# Designing a nanobody against UPF0102 protein HPY66_0231

This site on UPF0102 protein HPY66_0231, from Bacillota, poses a mixed chemical problem. A helix with both hydrophobic and charged residues lies beside a strand rich in basic side chains, so a binder must cover nonpolar surface while satisfying charges and backbone hydrogen-bonding groups. All structures here are modeled, and every effect on binding is a prediction drawn from them.

Target sequence: MASKKEIGDIGERAARSYIEGIGYNILDVNYRSKYGEIDIVAYDGTTLAFIEVKSRRSTRYGTPGEAVDWNKQKRMIKTAMAYLSQNRTFYSQLRFDVVEVIIKEKEIKQVRLIKDAFQSVGRF

Starting nanobody: EVQLVESGGGLVQAGGSLRLSCAASGFTSSNYRRTWYRQAPGKEREWVAAINSDGSTKYADSVKGRFTISRDNSKNTVYLQMNSLKPEDTAVYYCNVLLPISPREDIAYWGQGTQVTVSS

Numbering is sequential along each chain, not by an antibody scheme. The nanobody's framework meets the target helix around Tyr18 and Gly21, while its CDR3 loop pairs with the target strand. Each variant changes the parent sequence, meaning the best design so far.

## 1. Positions 104 and 107

In CDR3, phenylalanine goes in place of Arg104, which bonds to target Lys115 through the backbone and forms a salt bridge with target Asp116. Aspartate goes in place of Ile107, which packs against target Gln110 and Arg112. The variant is predicted to be strongly deleterious, with no reliable binding pose. Losing the charge pair, the packing or both may be responsible.

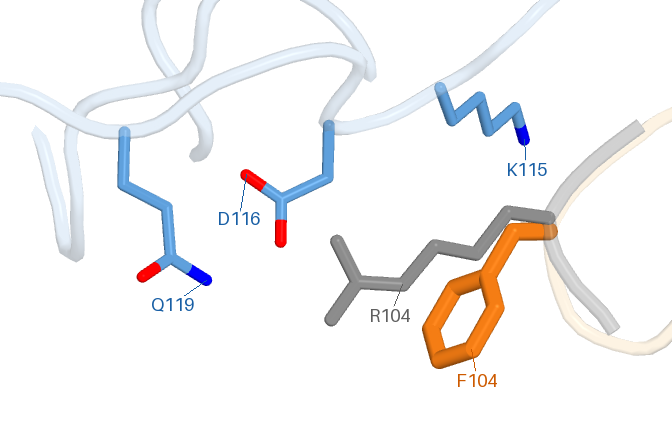
Phenylalanine in place of Arg104 near target Lys115, Asp116 and Gln119, with the old side chain gray, the new one orange and target residues blue. Each close-up shows one of several predicted models, with close polar atoms joined by dashes; the text counts only contacts that most of the models share.

## 2. Positions 29 and 99

This variant has phenylalanine in place of Ser29 in CDR1 and valine in place of Leu99 in CDR3. Neither old residue consistently touches the target. It is expected to be a much stronger binder and becomes the parent sequence.

The new residues make no steady contact either, but the interface shifts. Binder Glu44 gains a salt bridge to target Arg16, binder Arg104 packs against target Lys115, and binder Tyr109 against target Gln110. Binder Thr35 loses target Gly21, and binder Arg33 loses target Ile22. An indirect effect on loop shape is plausible, though neither change can be credited alone.

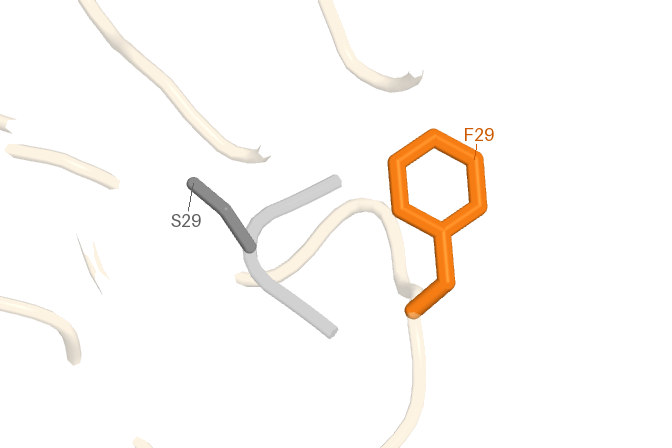
Phenylalanine in place of Ser29, with the old binder overlaid on the new pose and no target residue near enough to draw.

## 3. Positions 98 and 104

Aspartate goes in place of CDR3's Leu98, which only grazes target Tyr18 and Ile22, and asparagine in place of Arg104, which contacts target Lys115 and Asp116. The pair is predicted to be neutral and is not kept. Asp98 hydrogen-bonds to and packs against target Tyr18, while Asn104 holds target Lys115 but loses Asp116. Binder Trp110 also releases target Lys109, so gains and losses may cancel.

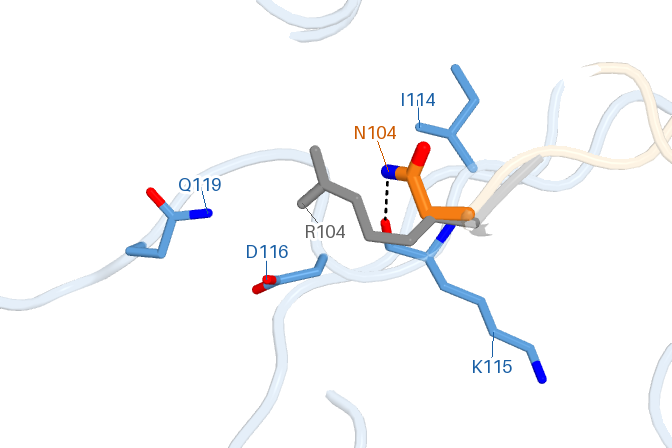
Asparagine in place of Arg104, with target Ile114, Lys115, Asp116 and Gln119.

## 4. Positions 33 and 104

Lysine in place of CDR1's Arg33, which hydrogen-bonds to the backbone of target Gly21, accompanies aspartate in place of Arg104, the partner of target Lys115 and Asp116. This is expected to hurt. Lys33 finds no steady contact, and Asp104 retains only target Lys115. Lysine may lack the reach, and the new carboxylate may repel target Asp116.

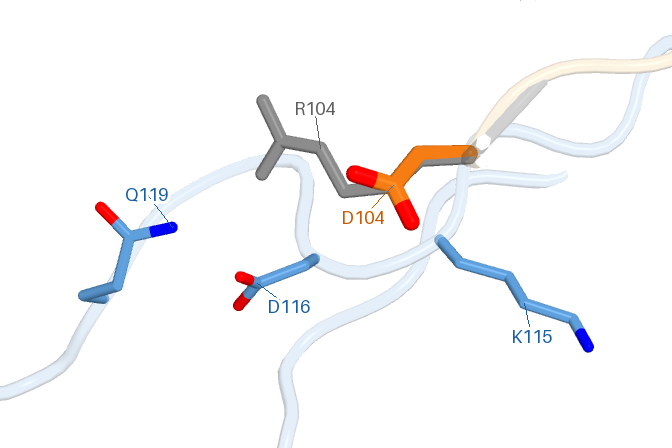
Aspartate in place of Arg104, with target Lys115, Asp116 and Gln119.

## 5. Positions 105 and 109

Glu105 in CDR3 forms a salt bridge with target Arg112 and packs against it and Ile114; binder Tyr109 rests on target Gln110. Threonine in place of Glu105 with histidine in place of Tyr109 is computed to be very unfavorable. His109 keeps its packing, but Thr105 merely brushes target Leu113 and Ile114, making the lost salt bridge a likely cost.

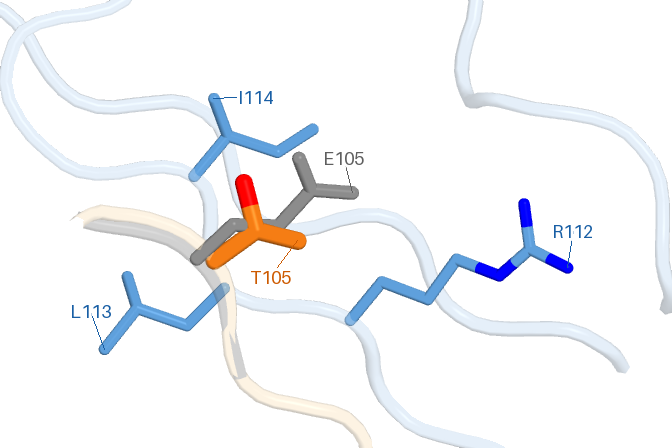
Threonine in place of Glu105, with target Arg112, Leu113 and Ile114.

## 6. Positions 106 and 109

Asparagine goes in place of both Asp106, whose backbone pairs with target Leu113, and Tyr109, which packs on target Gln110. A much weaker binder is expected. Asn106 keeps the pairing, packs on target Leu113 and hydrogen-bonds to target Tyr18, while Asn109 trades its packing for a hydrogen bond to target Gln110. These polar contacts may not repay the loss of the aromatic ring.

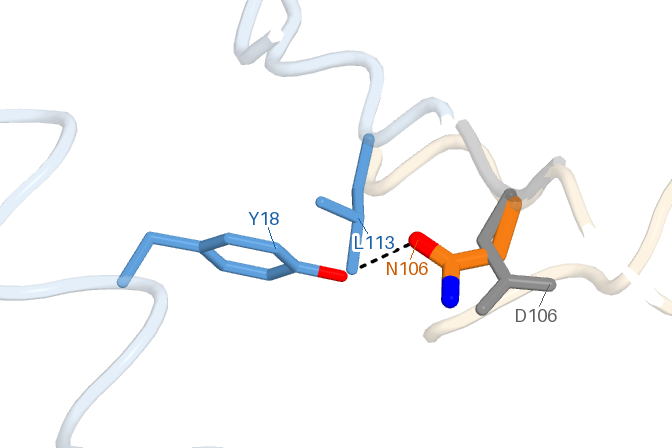
Asparagine in place of Asp106, with target Tyr18 and Leu113.

## 7. Positions 105 and 107

Here leucine stands in place of both Glu105 and Ile107, which together flank target Arg112. The combination is predicted to be highly deleterious, and the model cannot place the binder with confidence. Leucine cannot supply the salt bridge, and it lacks the beta-branching that suits isoleucine to a strand; either could matter.

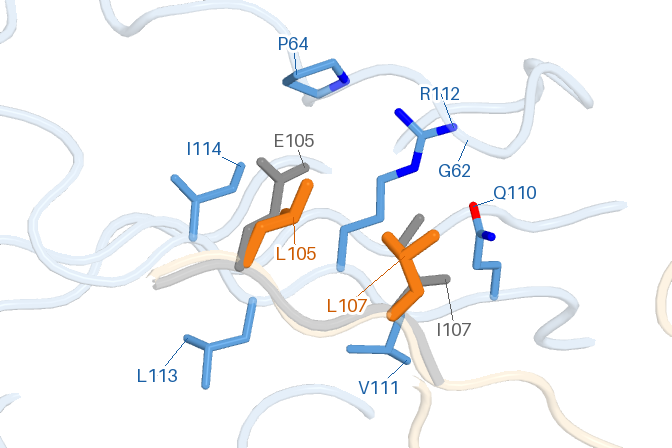
Leucine in place of Glu105 and Ile107, with the target strand from Gln110 to Ile114.

## 8. Positions 104 and 106

The changes are phenylalanine in place of Arg104, beside target Lys115 and Asp116, and proline in place of Asp106, the backbone partner of target Leu113. They are expected to hurt badly, leaving no dependable pose. Proline has no backbone NH to donate and may break the strand pairing, although the phenylalanine is also suspect.

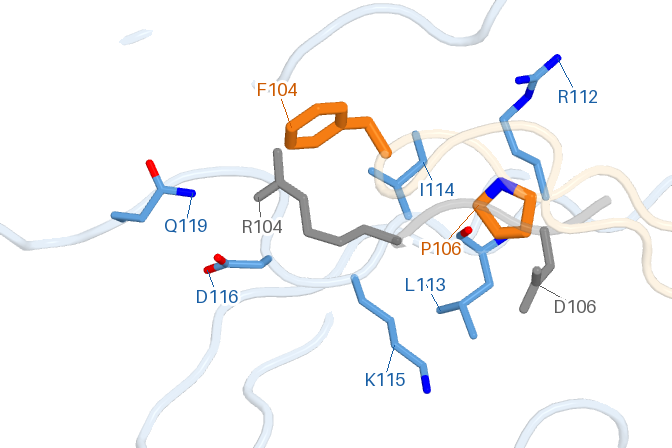
Phenylalanine in place of Arg104 and proline in place of Asp106, overlaid on the parent's pose with target Arg112 through Asp116.

## 9. Positions 104 and 108

Phenylalanine in place of Arg104, which contacts target Lys115 and Asp116, now joins methionine in place of Ala108. This CDR3 alanine packs on target Tyr18 and pairs with the backbone of target Val111. The result is computed to be strongly unfavorable, without a trustworthy pose. Methionine may crowd target Tyr18, but the phenylalanine could also explain the loss.

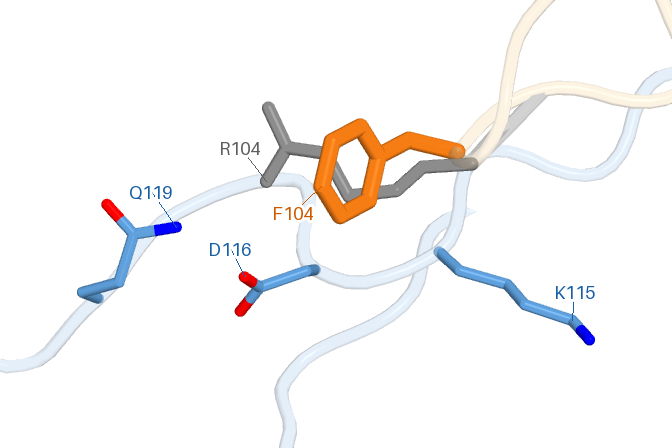
Phenylalanine in place of Arg104, with target Lys115, Asp116 and Gln119.

## 10. Positions 99 and 106

Isoleucine goes in place of Val99, which has no steady target contact, and in place of Asp106, which pairs with target Leu113. The variant is expected to be a far weaker binder. Ile99 stays off the target, Ile106 keeps the pairing and adds packing on target Leu113, and binder Leu98 settles against target Tyr18. These contacts do not explain the decline.

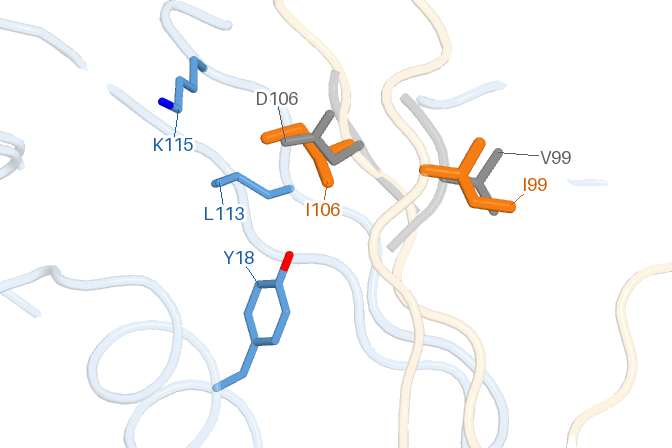
Isoleucine in place of Asp106 and Val99, with target Tyr18, Leu113 and Lys115.

## 11. Positions 98 and 105

Glutamine in place of Leu98, at the fringe of target Tyr18 and Ile22, comes with glycine in place of Glu105, the salt-bridge partner of target Arg112. The pair is predicted to be deleterious. Gln98 remains marginal and Gly105 loses target Arg112. Binder Asp106 gains a hydrogen bond to target Tyr18, apparently too little to compensate.

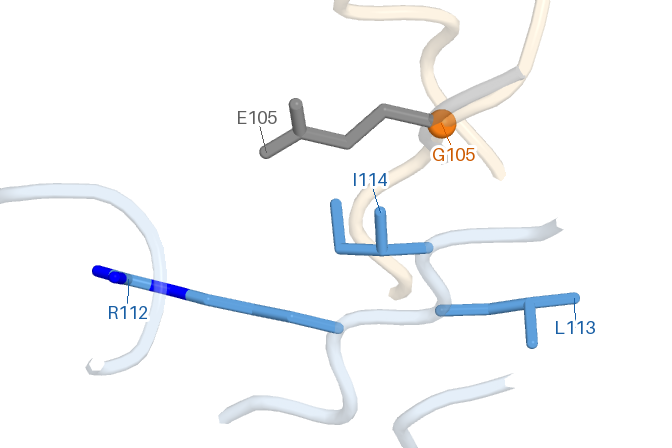
Glycine in place of Glu105, with target Arg112, Leu113 and Ile114.

## 12. Positions 106 and 109

This variant carries tryptophan in place of Asp106, opposite target Leu113, and glutamate in place of Tyr109, which lies against target Gln110. It is expected to hurt severely, and no convincing pose emerges. The indole may be too bulky, or glutamate may be a poor substitute for the ring.

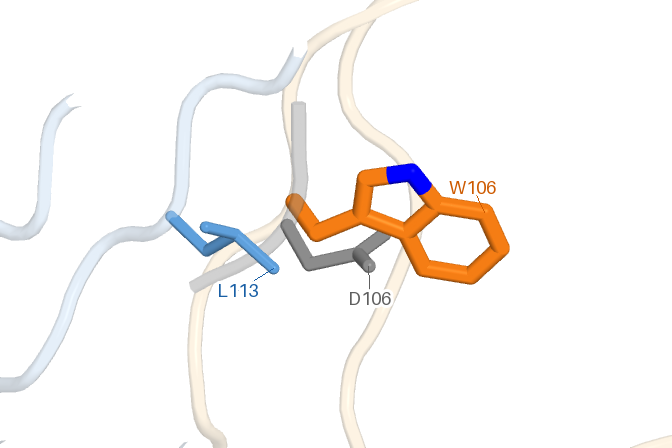
Tryptophan in place of Asp106, with target Leu113.

## 13. Positions 105 and 107

Leucine in place of Glu105, which contacts target Arg112 and Ile114, is paired with alanine in place of Ile107, which covers target Gln110 and Arg112. The changes are computed to be very unfavorable, and the binder's position is uncertain. Together they probably strip target Arg112 of both its countercharge and its packing.

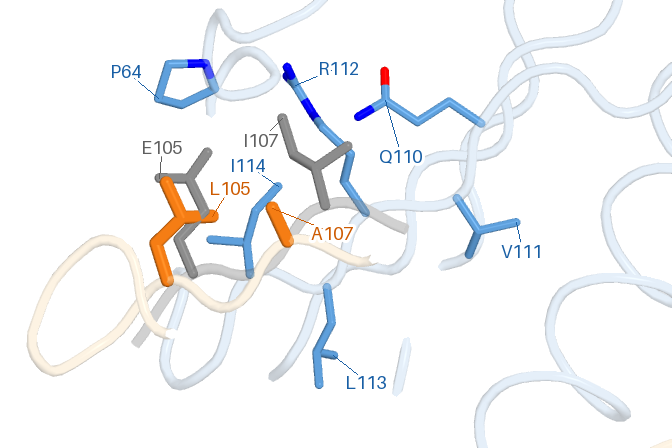
Leucine in place of Glu105 and alanine in place of Ile107, with target Gln110 through Ile114.

## 14. Positions 33 and 104

Glycine goes in place of Arg33, which bonds to target Gly21, and tyrosine in place of Arg104, next to target Lys115 and Asp116. The prediction is a much weaker binder. Gly33 has no steady contact. Tyr104 keeps the backbone bond to target Lys115 but packs on target Gln119 and loses Asp116. Both ends of the interface seem to loosen.

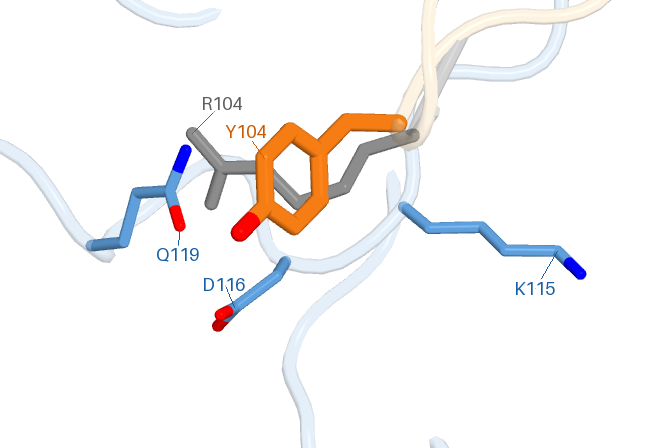
Tyrosine in place of Arg104, with target Lys115, Asp116 and Gln119.

## 15. Positions 104 and 106

Aspartate in place of Arg104, which contacts target Lys115 and Asp116, is combined with isoleucine in place of Asp106, which pairs with target Leu113. This is predicted to be strongly deleterious, with no well-defined pose. As in variant 4, repulsion from target Asp116 may contribute.

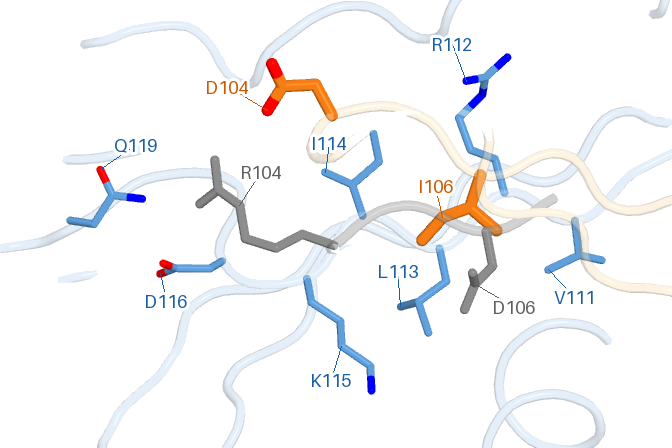
Aspartate in place of Arg104 and isoleucine in place of Asp106, overlaid on the parent's pose with target Val111 through Asp116.

## 16. Positions 104 and 105

Methionine in place of Arg104 and tyrosine in place of Glu105 alter the residues facing target Asp116 and Arg112, respectively. The pair is expected to hurt greatly, and the complex is not modeled reliably. Removing both complementary charges is a plausible cause.

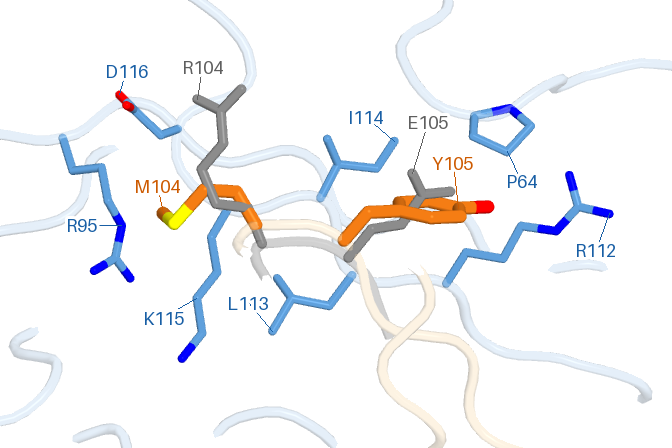
Methionine in place of Arg104 and tyrosine in place of Glu105, with target Arg112 through Asp116.

## 17. Positions 98 and 106

Aspartate goes in place of Leu98, which skims target Tyr18 and Ile22, and isoleucine in place of Asp106, the backbone partner of target Leu113. The combination is predicted to be beneficial and becomes the parent sequence.

Asp98 hydrogen-bonds to and packs against target Tyr18, while Ile106 preserves the pairing. A carboxylate suits the tyrosine hydroxyl, and isoleucine favors strand geometry. Yet neither change brought a gain with other partners in variants 3, 10 and 15. They may work together, moving a negative charge within CDR3 while preserving its net charge.

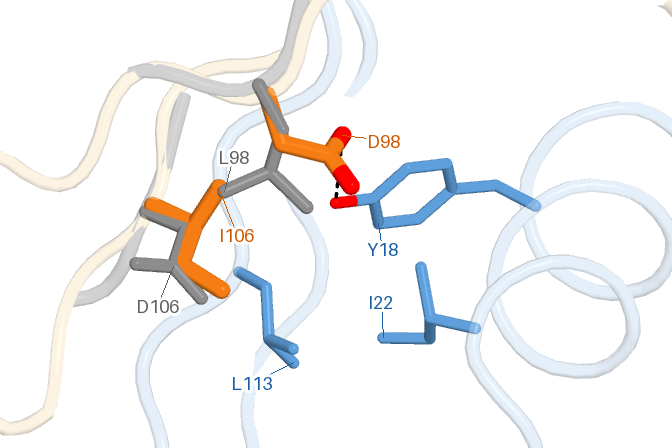
Isoleucine in place of Asp106 and aspartate in place of Leu98, with target Tyr18, Ile22 and Leu113.

## 18. Positions 108 and 109

Proline goes in place of Ala108, which contacts target Tyr18 and Val111, and glutamate in place of Tyr109, which packs on target Gln110. The variant is computed to be highly unfavorable and has no credible pose. Proline probably disrupts the backbone pairing with target Val111, and losing the ring may add to the cost.

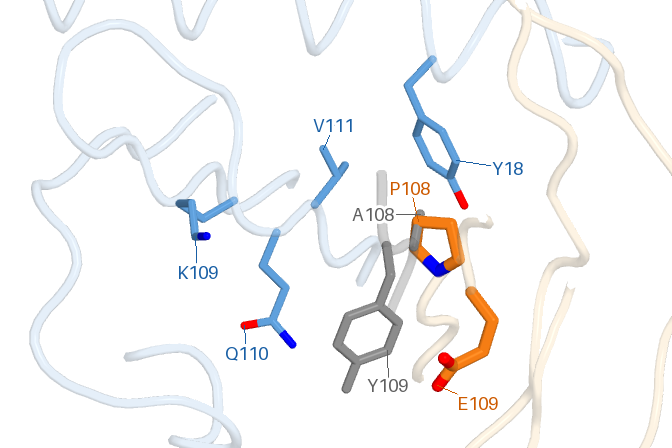
Proline in place of Ala108 and glutamate in place of Tyr109, with target Tyr18, Lys109, Gln110 and Val111.

## What the target wants

Variant 17 is the best design, carrying Phe29, Asp98, Val99 and Ile106. Its interface is modeled with confidence, and it is expected to be a much stronger binder than the starting nanobody.

Final sequence: EVQLVESGGGLVQAGGSLRLSCAASGFTFSNYRRTWYRQAPGKEREWVAAINSDGSTKYADSVKGRFTISRDNSKNTVYLQMNSLKPEDTAVYYCNVDVPISPREIIAYWGQGTQVTVSS

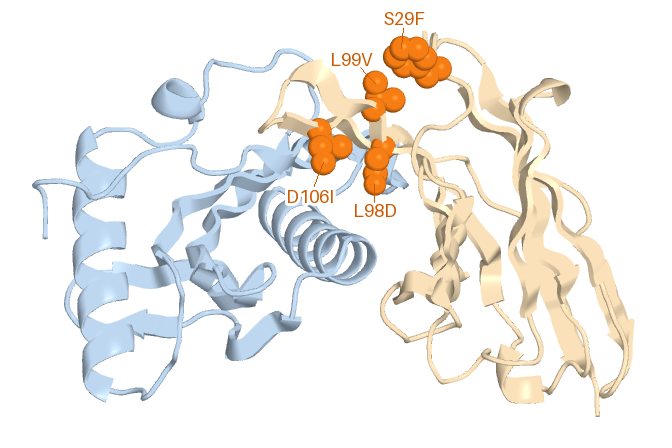
The final complex, with the target pale blue, the binder pale orange and side chains that differ from the start as orange spheres.

The predictions favor an unbroken backbone pairing, with binder positions 104, 106, 108 and 110 opposite target Lys115, Leu113, Val111 and Lys109. Along it they favor arginine at 104 for target Asp116, glutamate at 105 for target Arg112, isoleucine at 107 and tyrosine at 109 for packing on target Gln110, and a small residue at 108.

On the helix, target Tyr18 is the hub, met by binder Tyr37, Asp98, Ala108 and Trp110. Binder Arg33 and Trp47 engage target Gly21, and binder Glu44 pairs with target Arg16. Because changes came in pairs, individual preferences remain inferences, and Phe29 with Val99 and Asp98 with Ile106 are best kept together. The predictions argue against proline in the paired strand, aromatic or acidic residues at binder position 104, and any loss of the acid at 105.